Scientist: The target is an N-acetyltransferase from Pseudoalteromonas: MNLLTSDRFKLRYLEAADASAKYLNWLNSGVSEFILNKPESNSGLVAYIEEQLADKDVYFYGIFTLDCDEHIGNIKFIIKGKSRDCVEMGILIGEKAWHGKGVAKEVIECFARHAKQQLGITKMQLGVDSANTAAVSAYYKIGFKVVDDGRNDGGLTMLWEF

The starting design is a 93-residue minibinder: NNSSGEPITAEEAEEKAAEVEVLIYEVIEELKAEGYDTSDFKGPTLEPQPSFNAVFAFIFFGDDVYFMVVKASQTPEEVAEALRKFLQDVLNQ

Where do they meet?

Colleague: The binder's strands and loops cover a target helix, from Thr133 to Lys141, a loop from Val146 to Gly154, and Leu156 on the following strand. Residues numbered 130 and above belong to the target, and lower numbers to the binder. All structures and outcomes here are computed predictions, not measurements.

Scientist: The first trial is Asp63 to Glu, in a loop whose backbone hydrogen-bonds to Lys141. Before I order it, does it hurt binding?

Colleague: No, it's predicted to be essentially neutral, so the starting design remains the baseline. Glutamate keeps the charge and the backbone bond, which probably explains it.

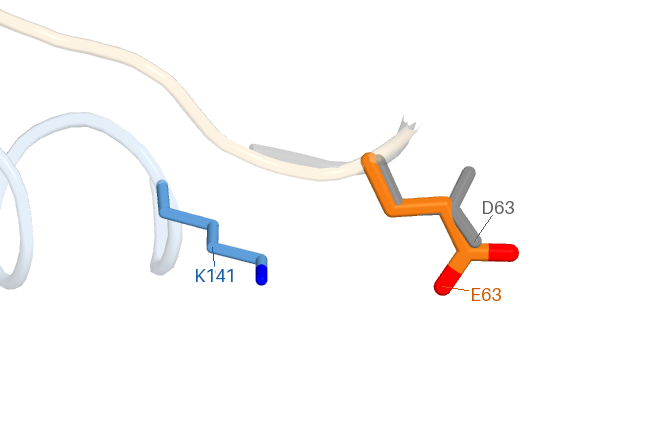
Asp63 to Glu beside Lys141, with the old side chain gray, the new one orange and target residues blue. The close-ups each come from a single predicted structure, whose polar contacts are dashed; only those that persist from model to model count as bonds in the text.

Scientist: Gln49, on the first strand, only grazes Val146. Does Gln49 to Tyr gain or lose affinity?

Colleague: It gains a great deal of predicted affinity and becomes the baseline. Tyrosine lies against Val146, Asp148 and Leu156 and hydrogen-bonds to Arg151's backbone, while Ser51 adds a backbone bond to Asp148. The ring seems to fill space that glutamine leaves open.

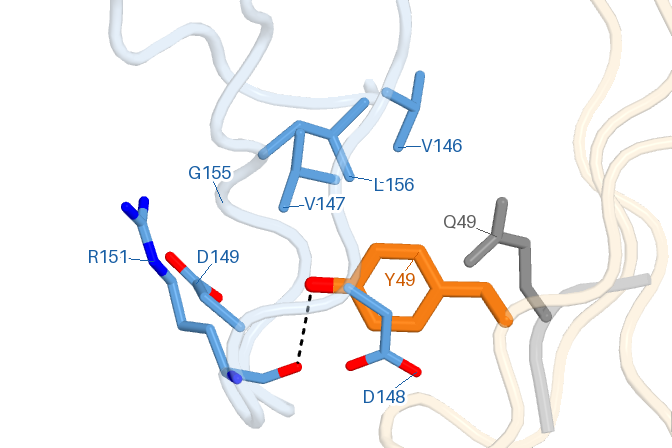
Gln49 to Tyr among target Val146, Asp148, Arg151 and Leu156.

Scientist: Phe56, on the second strand, rests on Val146 and Leu156; Phe86, on the second helix, has no lasting target contact. What do Phe56 to Met and Phe86 to Lys do together?

Colleague: They strengthen predicted binding, and both join the baseline. Met56 only brushes Val146 and Leu156, Lys86 grazes Thr133, and Val65 gains a backbone bond to Ser137. The sheet may settle better, but neither mutation can take sole credit.

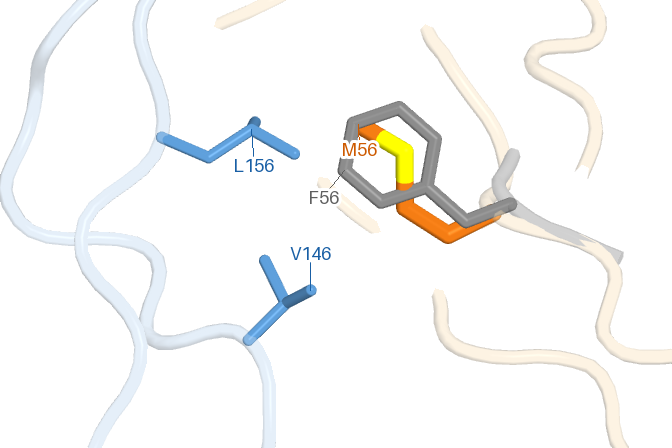
Phe56 to Met beside target Val146 and Leu156.

Scientist: Phe67, on the third strand, contacts Ser130, Thr133, Val136 and Leu156, and its backbone bonds to Ser137. Would Phe67 to Asn, with Asp63 to Phe at the Lys141 contact, make the binder better?

Colleague: Probably not; it looks far worse. No reliable bound arrangement is predicted. Losing the ring at 67 is a plausible cause, though the mutations aren't separated.

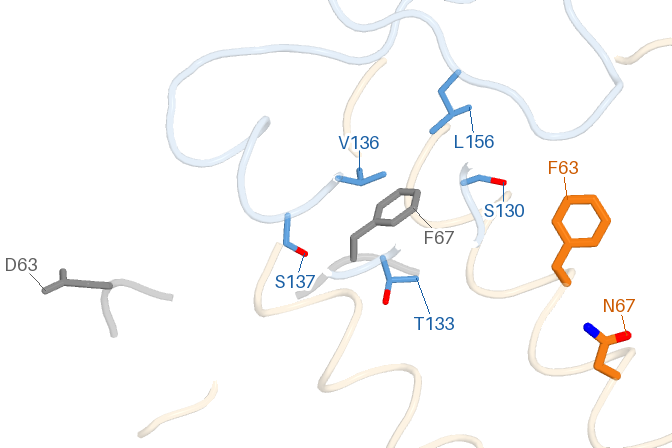
Phe67 to Asn and Asp63 to Phe, laid onto the earlier pose, with target Thr133, Val136, Ser137 and Leu156.

Scientist: Loop residue Ser51 bonds to Asp148 through backbone and side chain and touches Gly150; Met56 brushes Val146 and Leu156. How do Ser51 to Tyr and Met56 to Leu alter the interaction?

Colleague: The modelled interaction is greatly diminished. Leu56 meets Val146, and Tyr51 keeps Gly150 but loses the Asp148 bonds. Tyrosine may be too bulky here, though Leu56 could contribute.

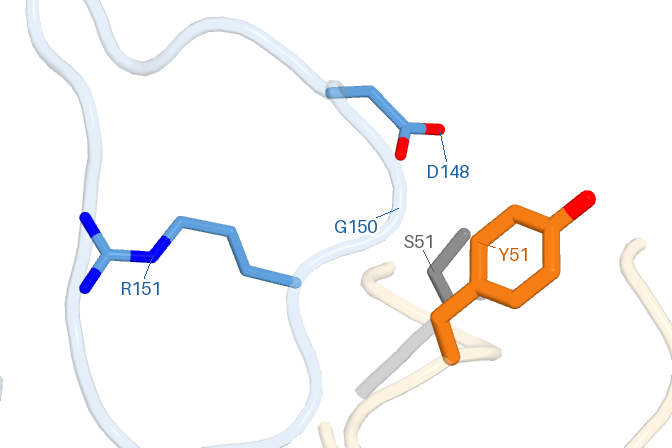
Ser51 to Tyr near target Asp148, Gly150 and Arg151.

Scientist: Tyr66, on the third strand, scarcely reaches Ser137. Does Tyr66 to Arg hurt binding?

Colleague: Yes, predicted binding suffers. Arginine makes the same faint contact, and Asp63 loses its bond to Lys141. Added positive charge might be unwelcome near that lysine, but the contacts don't settle it.

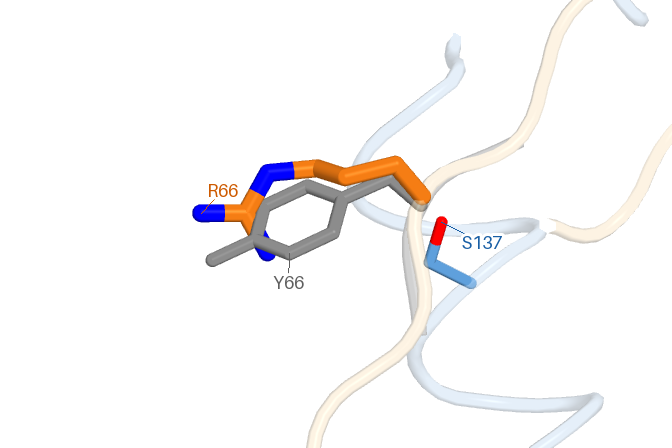
Tyr66 to Arg beside target Ser137.

Scientist: Take Ser51 to Asn, at the Asp148 bonds, with Tyr66 to Met, beside Ser137. Does that variant gain or lose affinity?

Colleague: It loses much of its predicted affinity. Met66 still grazes Ser137, while Asn51 touches Gly150 and Asn152 without bonding to Asp148. The bonds from Tyr49 to Arg151 and Asp63 to Lys141 also vanish, suggesting a wider shift.

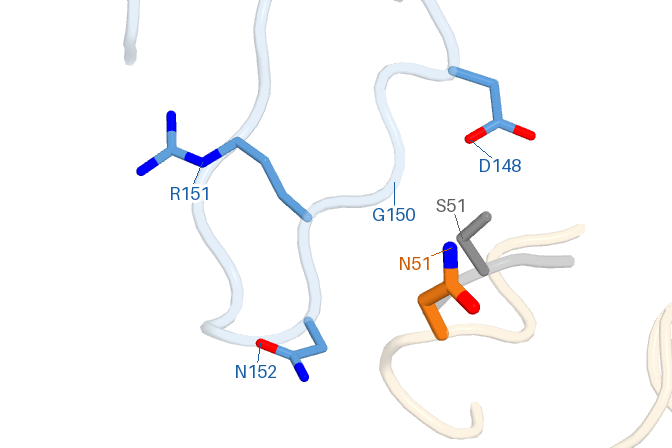
Ser51 to Asn near target Asp148, Gly150 and Asn152.

Scientist: What does Phe67 to Leu do, given that the ring spans Ser130, Thr133, Val136 and Leu156?

Colleague: It sharply weakens predicted binding. Leucine keeps only Thr133 and Val136, and the backbone bond to Ser137 goes. Although hydrophobic, it apparently lacks the ring's reach.

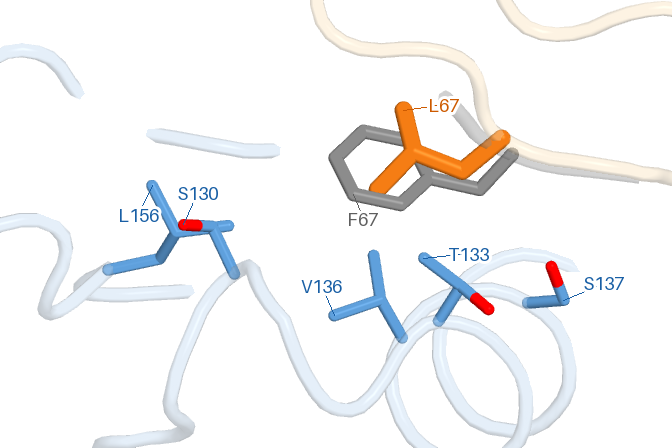
Phe67 to Leu among target Ser130, Thr133, Val136, Ser137 and Leu156.

Scientist: Tyr49 covers Val146, Asp148 and Leu156 and bonds to Arg151. Would Tyr49 to Phe be an improvement?

Colleague: Probably not; the prediction is far worse. Phenylalanine contacts Val146, Val147 and Asp148, losing Leu156 and the Arg151 bond, and Ser51 loses its backbone bond. Only the hydroxyl is removed, so it likely anchors the ring against the target loop.

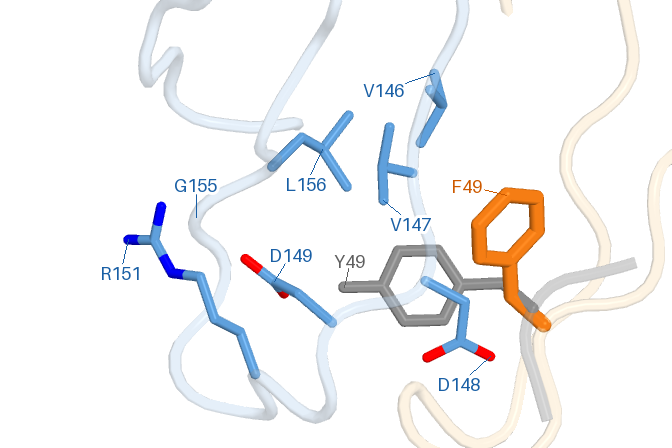
Tyr49 to Phe among target Val146, Val147, Asp148 and Arg151.

Scientist: How does the interaction change with Tyr49 to His at that same spot, plus Tyr36 to Glu, in a loop without steady target contact?

Colleague: It is predicted to be much diminished. Glu36 stays clear of the target, and His49 retains only Val146 and Asp148. Histidine is probably too short to bond to Arg151, though an indirect effect of Glu36 remains possible.

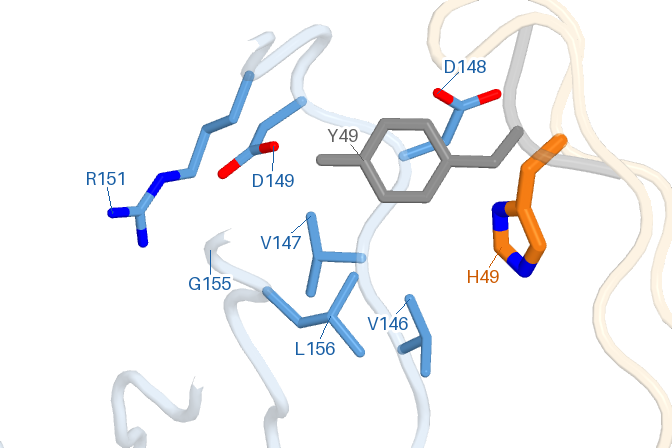
Tyr49 to His among target Val146, Asp148, Arg151 and Leu156.

Scientist: Loop residue Phe52 lies along Asn152, Asp153 and Gly154. Does Phe52 to His, with Tyr49 to Glu at the Arg151 bond, hurt binding?

Colleague: Yes, predicted binding suffers badly, and the binder has no dependable placement. Glutamate might be repelled by Asp148, but there are no trustworthy contacts to check that against.

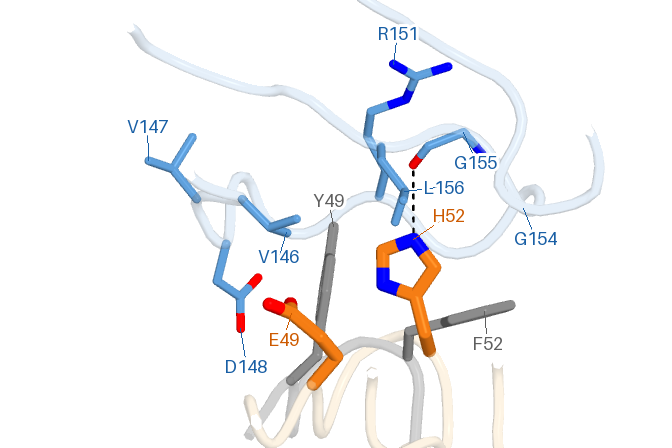
Tyr49 to Glu and Phe52 to His with target Val146, Asp148, Arg151 and Gly154.

Scientist: Asp64, on the third strand, forms a salt bridge with Lys141. Does Asp64 to Glu gain or lose affinity when paired with Phe67 to Leu, between the target helix and Leu156?

Colleague: Computed affinity falls steeply. The salt bridge and the backbone bond to Ser137 survive, but Leu67 again misses Ser130 and Leu156. Given its result alone, leucine could account for the loss.

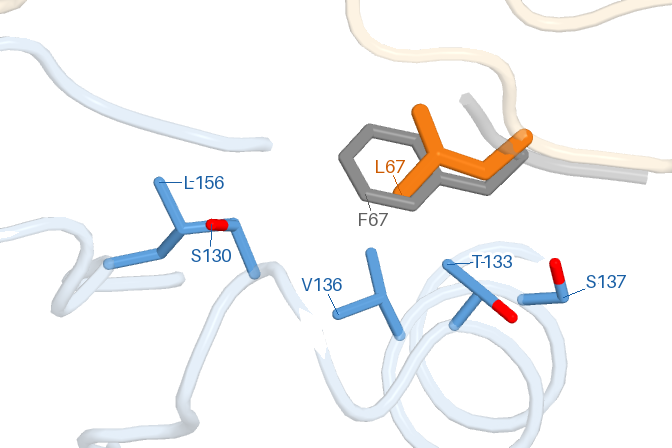
Phe67 to Leu with target Ser130, Thr133, Val136, Ser137 and Leu156.

Scientist: What happens with Phe52 to Trp, along Asn152 to Gly154, and Tyr66 to Glu, beside Ser137?

Colleague: Nothing notable; predicted binding holds steady, and the baseline stays. Trp52 trades Asp153 for Ser130 and bonds to Asn152's backbone, while Glu66 grazes Ser137. Both seem tolerated, unless their effects cancel.

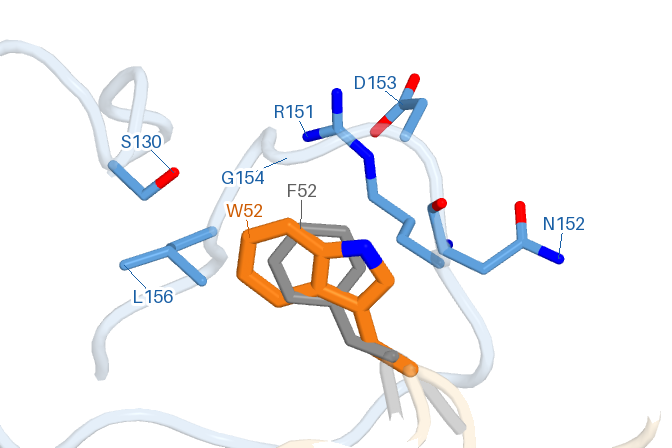
Phe52 to Trp near target Ser130, Asn152, Asp153 and Gly154.

Scientist: Would Ser51 to Gly, at the contact with Asp148 and Gly150, make the binder better?

Colleague: Probably not; it looks far worse in the prediction. Glycine keeps only the backbone bond to Asp148, and Tyr49 loses Arg151 and Leu156. New bonds from Glu47 to Tyr140 and Tyr49 to Val146 don't compensate. Serine's hydroxyl likely helps keep this region aligned.

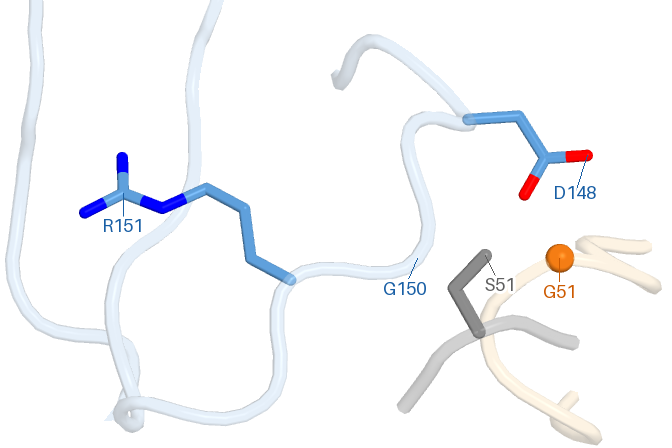
Ser51 to Gly near target Asp148, Gly150 and Arg151.

Scientist: Lys86 just brushes Thr133. How does Lys86 to Leu alter the interaction?

Colleague: It leaves the modelled interaction about the same, so lysine stays. Leucine makes no lasting contact, suggesting that the touch on Thr133 matters little.

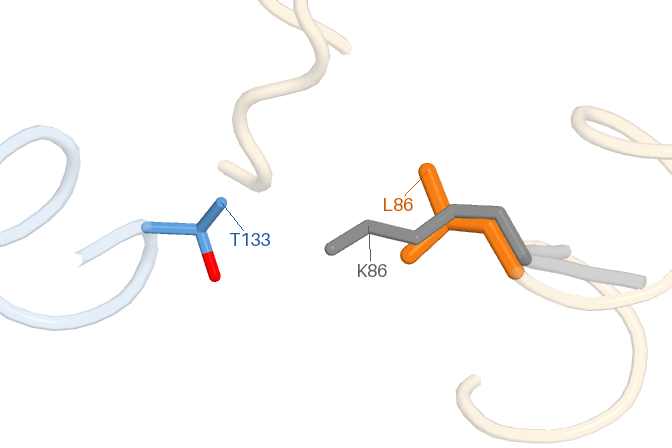
Lys86 to Leu near target Thr133.

Scientist: Before I order Ser51 to Asn alone, does replacing that partner of Asp148 and Gly150 hurt binding?

Colleague: Yes, predicted binding suffers greatly. Asparagine touches both and its side chain bonds to Asp148, but the backbone bond is lost. Serine's small size and hydroxyl seem to allow both bonds at once.

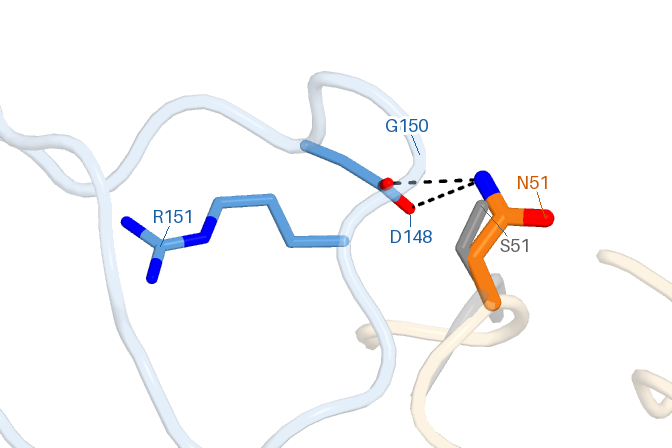
Ser51 to Asn beside target Asp148, Gly150 and Arg151.

Scientist: Which design comes out best overall?

Colleague: The one carrying Gln49 to Tyr, Phe56 to Met and Phe86 to Lys, predicted to bind far better than the start: NNSSGEPITAEEAEEKAAEVEVLIYEVIEELKAEGYDTSDFKGPTLEPYPSFNAVMAFIFFGDDVYFMVVKASQTPEEVAEALRKKLQDVLNQ

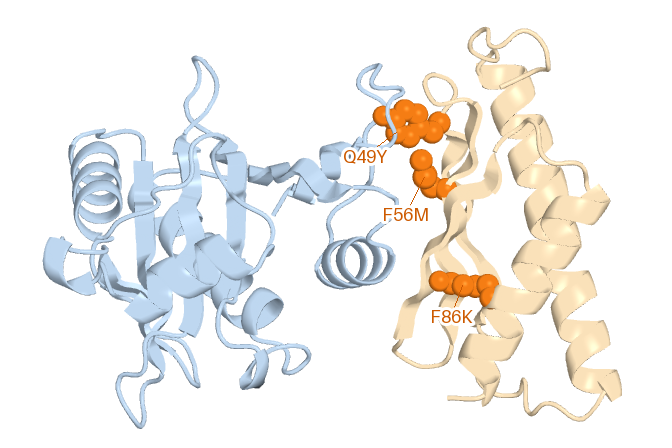
The final complex, with the target pale blue, the binder pale orange and the changed side chains as orange spheres.

Scientist: So what does this target want from a binder?

Colleague: Against the target loop, the predictions favor tyrosine at 49, for both ring and hydroxyl, and serine at 51, for its bonds to Asp148, with a large aromatic at 52 alongside. Against the helix, they favor phenylalanine at 67, reaching across to Leu156. Phe58, Phe60 and Val65 form a hydrophobic surface around Tyr140, though no trial varies them, and acidic Asp64 pairs with Lys141.

Position 86 tolerates leucine, and 63 tolerates glutamate. The predictions argue against arginine at 66, a smaller side chain at 67, and even close substitutes for Tyr49 or Ser51.